# Mutating a nanobody against a carboxymuconolactone decarboxylase family protein

The surface this nanobody covers consists of a C-terminal helix, the tail that follows it, and a neighbouring loop between two helices. It mixes small hydrophobic side chains with charged ones, and belongs to a carboxymuconolactone decarboxylase family protein from Hyphomicrobiales. Nothing here is measured: every structure and outcome is computed.

Target sequence: MAIDLDRIPSTYLQDYHPEVGDSFKAMRQAIATGPLDYETCEYIVIASFAQAGFEEPLKIHVTRMLNRGTPIANVKHAVEVTLGATTPLFAVVRALRWIDEAVAENAKA

Starting nanobody: QVQLQESGGGLVQPGGSLRLSCAASGSVDNIYMMGWYRQAPGKQRELVAAITDDGWALYADSVKGRFTISRDNAKNTVYLQMNSLKPEDTAVYYCTAVLDRKLHLYWGQGTQVTVSS

Numbering runs sequentially along each chain, not by an antibody scheme. Mutations are always in the nanobody, and each mutant is compared with the parent sequence, the best design so far.

Mutant 1. Y32→T/M33→P/W56→I alters three residues facing the target's C-terminal helix. In CDR1, Y32 hydrogen-bonds to target D100 and touches I72 and V103, while M33 covers target D100, V103 and A104. W56, in CDR2, lies against target R97, D100 and E101. Predicted affinity is far lower, and no reliable pose emerges. Smaller side chains probably leave the helix poorly covered.

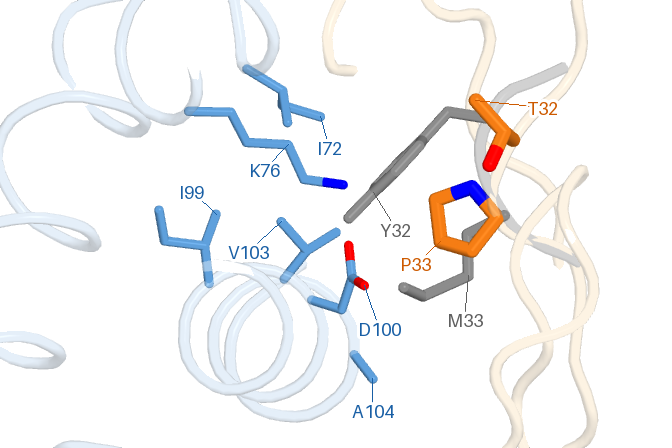
Y32→T/M33→P overlaid on the parent pose near target I72, D100 and V103, with old side chains gray, new ones orange and target residues blue. Throughout, dashed lines are the polar contacts of just the one model drawn; a bond that most other predictions lack is treated as absent in the text.

Mutant 2. D54→G/W56→R/H104→R/L105→N changes CDR2, where D54 forms a salt bridge with target R97 beside W56, and CDR3, where H104 and L105 contact the target's tail. This is predicted to impair binding severely. The placement becomes uncertain, perhaps because target R97 loses its acidic partner and gains a positive neighbour.

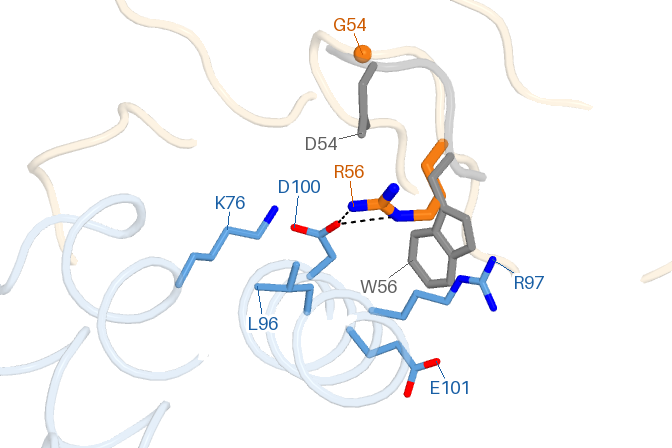
D54→G/W56→R near target R97, D100 and E101.

Mutant 3. Y32→E/A50→G/L58→A replaces the tyrosine and two CDR2 residues: A50 grazes target A104, and L58 rests on target E101 and A104. The combination is predicted to diminish binding greatly, leaving no dependable pose. Glutamate may repel target D100, while the truncations remove packing.

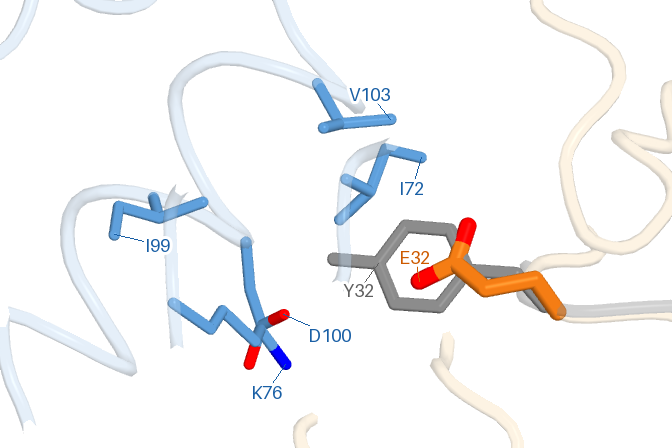
Y32→E overlaid on the parent pose near target I72, K76 and D100.

Mutant 4. L58→I/L103→S/H104→L revisits position 58 and changes L103, which contacts target L66, V103, N106 and A107, and H104, which contacts target A109. Predicted affinity is much higher, and this becomes the parent sequence. I58 additionally reaches target D100, S103 keeps only target L66, and L104 brushes target A109. Framework Y37 gains target A107, while L105 loses that contact and its backbone bond to target K108. The tail may settle more comfortably, but no single mutation can be credited.

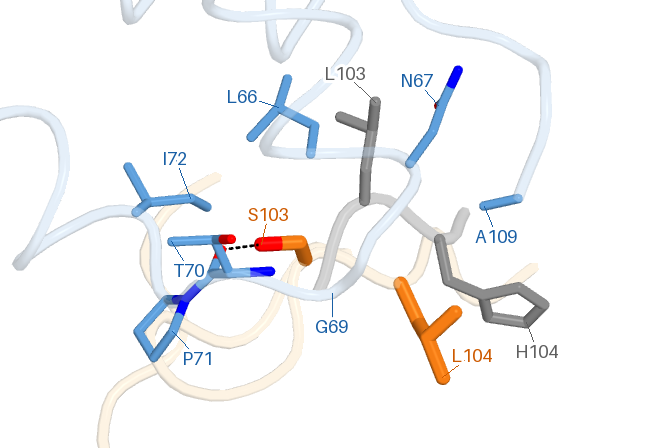
L103→S/H104→L with target L66, the G69–I72 stretch and A109.

Mutant 5. L105→W enlarges a CDR3 residue that now rests on target A109. It is predicted to improve binding and is carried forward. The tryptophan spans target V103, A104 and N106 through K108, and framework W107 gains tail contacts, including a hydrogen bond to the target K108 backbone. The broad ring plausibly supports the helix end, although S103 loses target L66.

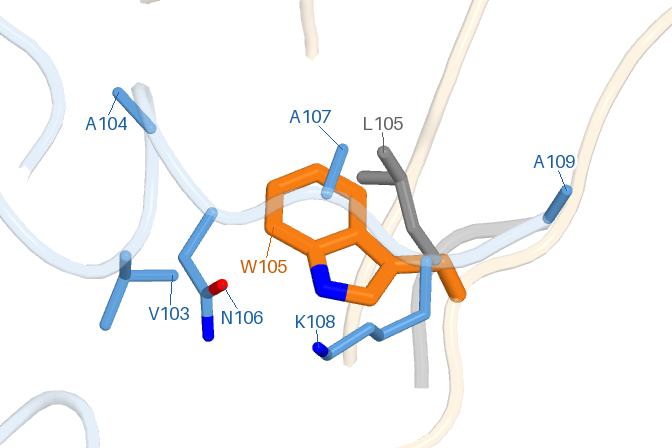
L105→W beside target V103, A104 and N106–A109.

Mutant 6. D54→N/I58→T/V98→P/S103→G affects the salt bridge, I58 on the target helix, V98 at the edge of target I72 and V103, and S103, now hydrogen-bonded to the target T70 backbone. Predicted affinity is lower. N54 and G103 make no lasting contact, and T58 retains only target E101. These losses seem to outweigh P98 settling on target V103.

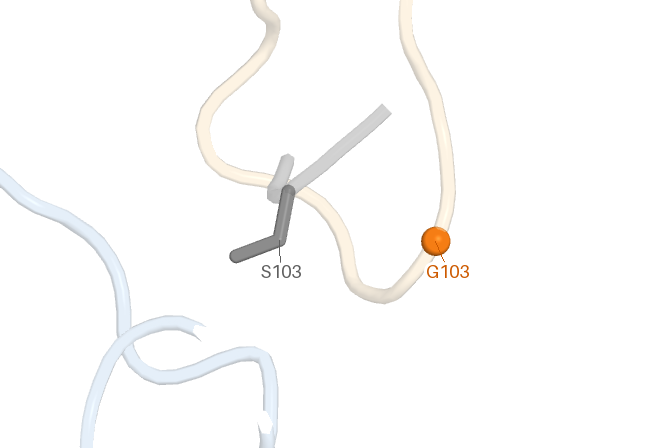
S103→G, with the old binder overlaid on the new pose and no target residue near enough to draw.

Mutant 7. Y32→F/D54→N/R101→Y/K102→Y changes the partners of target D100 and R97, plus two CDR3 residues that skim target P71 through A73. It is predicted to impair binding heavily, with no trustworthy pose. Phenylalanine lacks the hydroxyl and asparagine the charge, so two polar anchors may fail together.

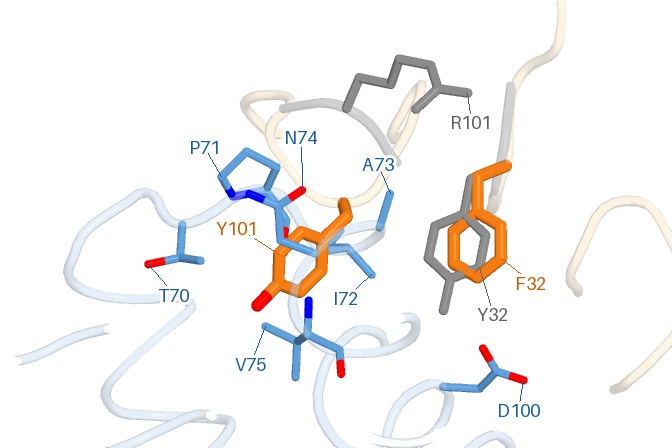
Y32→F/R101→Y overlaid on the parent pose near target P71, I72, A73 and D100.

Mutant 8. Y32→G/D54→N/W56→Q/D100→E changes three helix contacts and the nanobody's own D100, in CDR3, whose backbone hydrogen-bonds to target I72 and A73. Predicted affinity is far lower. The model finds no convincing pose, as might follow from removing two aromatic rings and a salt bridge.

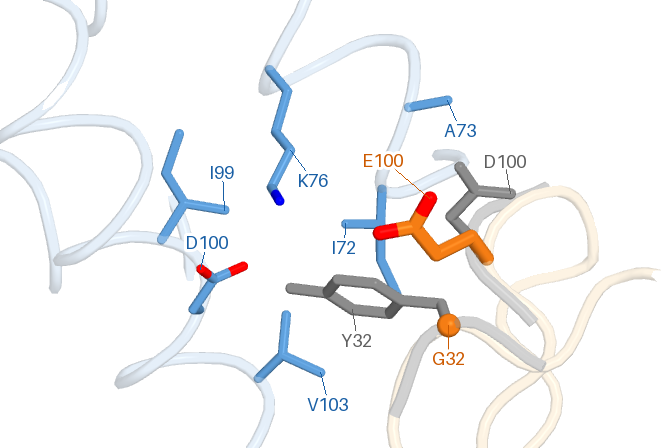
Y32→G/D100→E overlaid on the parent pose near target I72, A73 and D100.

Mutant 9. M33→R/A50→E/D100→Y/S103→F involves two residues facing target A104 and two bonded to the target backbone at T70, I72 and A73. This is predicted to diminish binding sharply, and the pose is unresolved. Charges probably suit the nonpolar patch poorly, and the rings may crowd the loop.

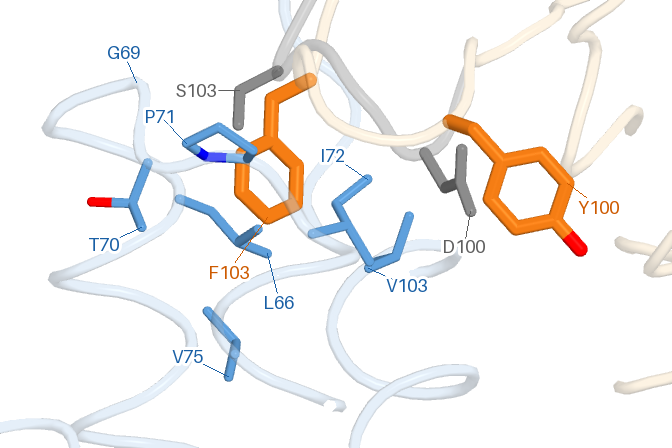
D100→Y/S103→F overlaid on the parent pose near target L66 and G69–I72.

Mutant 10. D54→G/W56→R/R101→N/W105→N alters the pair on target R97, the arginine grazing target P71 and A73, and the tryptophan at the helix end. Predicted affinity is much lower. G54 makes no stable contact, and R56 pairs with target D100 but sits close to the like-charged R97. Both asparagines touch the target only lightly. Repulsion and lost packing likely outweigh the new salt bridge.

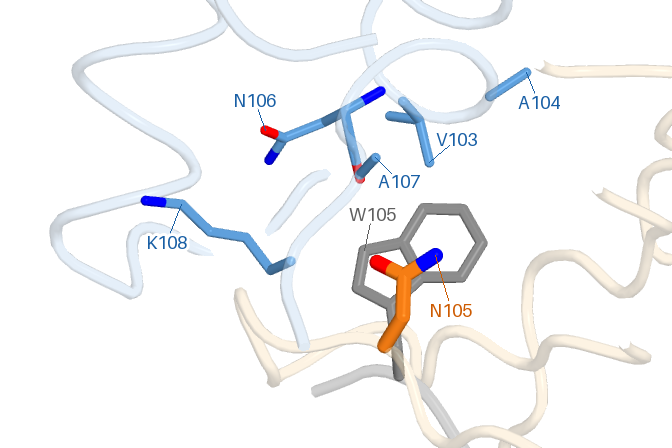
W105→N beside target V103, A104 and N106–K108.

Mutant 11. N30→D/D100→L/W105→L changes a CDR1 residue with no persistent contact, the backbone-bonded CDR3 aspartate, and the tryptophan. Predicted affinity is about the same, so the parent sequence stays. L100 keeps the backbone bonds and adds packing on target I72 and A73, whereas L105 just brushes target K108. Gain and loss may cancel.

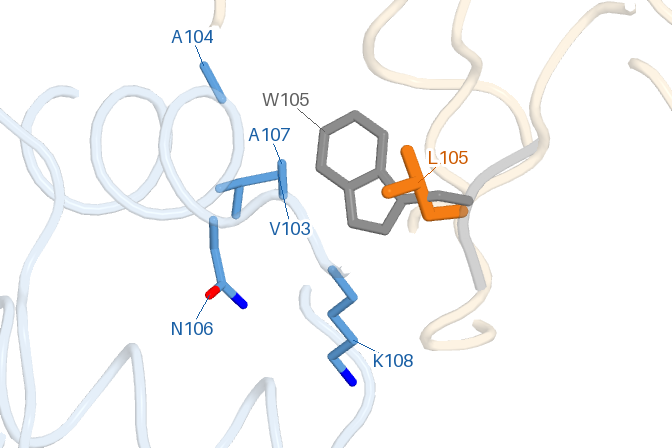
W105→L beside target V103, A104 and N106–K108.

Mutant 12. T52→E/D54→Q/D100→T/R101→L changes T52, which lies against target D100, along with the salt bridge and two residues near target A73. It is predicted to impair binding greatly, and no credible pose remains. E52 would bring acid next to acid, while Q54 cannot offset the charge of target R97.

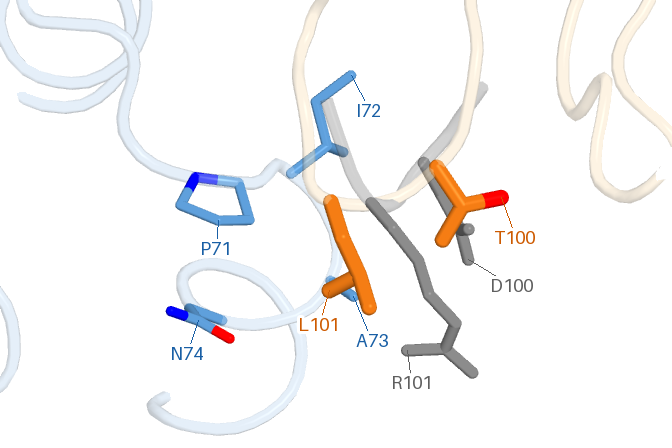
D100→T/R101→L overlaid on the parent pose near target P71–N74.

Mutant 13. A50→T/D54→W/D100→N/W105→M replaces the residues facing target A104, R97, I72 and the helix end, respectively. Predicted affinity is far lower. T50 and M105 touch target A104, W54 lies on target D100, and N100 keeps its backbone bond only to target A73. New backbone bonds from K102 and S103 apparently cannot compensate for losses that include the salt bridge.

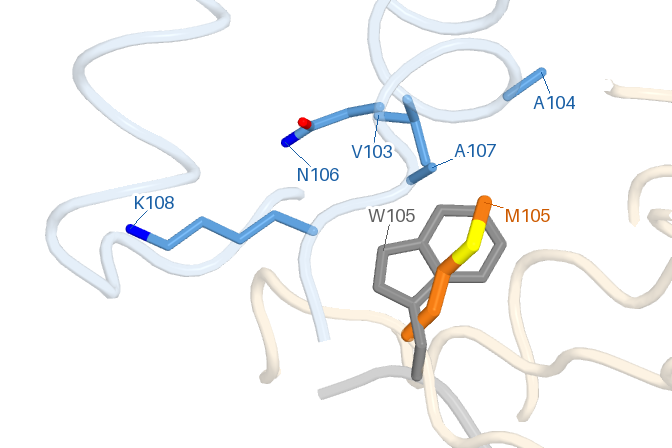
W105→M beside target V103, A104 and N106–K108.

Mutant 14. N30→D/D100→L/R101→N/W105→L repeats mutant 11 and also shortens R101, at the fringe of target P71 and A73. It is predicted to boost binding and becomes the parent sequence. L100 retains its backbone bonds, and both it and V98 lie against target I72, to which K102 gains a backbone bond. D30 makes no lasting contact, and L105 only light ones. The comparison with mutant 11 credits R101→N in this background. Since N101 merely grazes target P71, it may act indirectly, letting CDR3 settle.

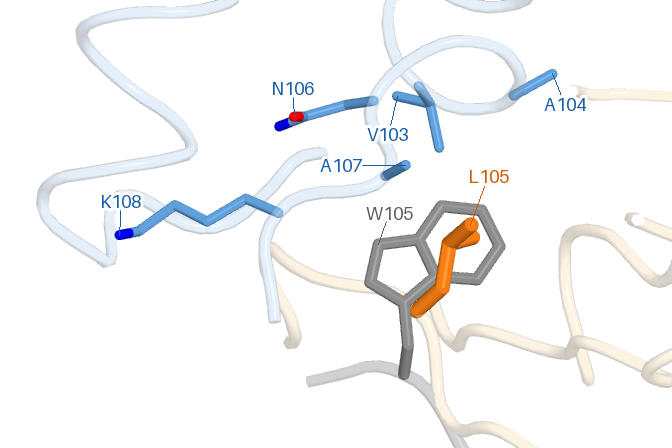
W105→L with target V103, A104 and N106–K108.

Mutant 15. Y32→F/T52→D/L104→I changes two partners of target D100 and the leucine now resting on target K108. This is predicted to diminish binding drastically, with no secure pose. Target D100 would lose a hydrogen-bond donor and gain an acidic neighbour, a plausible cause.

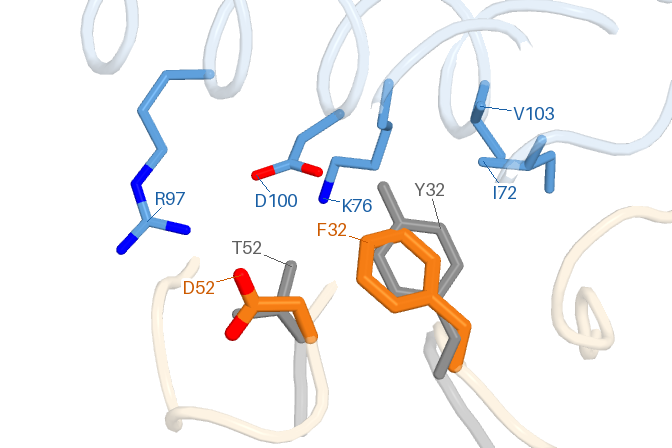
Y32→F/T52→D overlaid on the parent pose near target R97, D100 and V103.

Mutant 16. Y32→N/L100→T/K102→R/L105→R changes three residues contacting target I72 and one skimming the helix end. Predicted affinity is much lower, and the placement is again uncertain. Smaller polar residues probably cover target I72 less well.

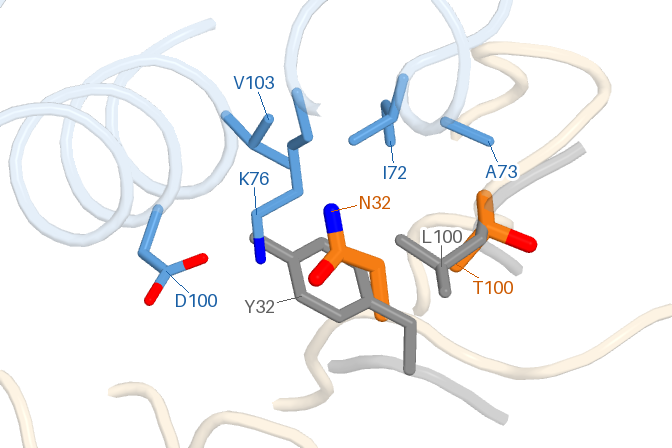
Y32→N/L100→T overlaid on the parent pose near target I72, A73 and D100.

The best design is mutant 14, with a confidently modelled interface and much higher predicted affinity than the start. It carries N30→D/L58→I/D100→L/R101→N/L103→S/H104→L, with position 105 back at leucine.

Final nanobody: QVQLQESGGGLVQPGGSLRLSCAASGSVDDIYMMGWYRQAPGKQRELVAAITDDGWAIYADSVKGRFTISRDNAKNTVYLQMNSLKPEDTAVYYCTAVLLNKSLLYWGQGTQVTVSS

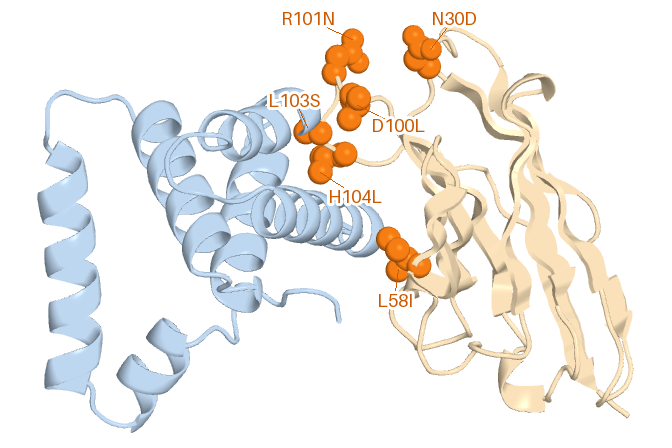
The final complex, with the target pale blue, the nanobody pale orange and side chains that differ from the start as orange spheres.

On the target's C-terminal helix, the predictions favor a tyrosine at nanobody position 32 that bonds to target D100, an aspartate at 54 opposite target R97, and hydrophobic cover from M33, W56 and I58. Every mutant altering 32, 33, 54 or 56 fares worse, though always alongside other mutations. Framework Y37, L47 and W107 hold the helix end and tail, where position 105 accommodates leucine or tryptophan.

Around target I72, the predictions favor CDR3 backbone hydrogen bonds, supported by leucine at 100, asparagine at 101 and serine at 103. They argue against acids facing target D100, positive charge beside target R97, charges over target A104, and stripping the aromatic rings from the helix.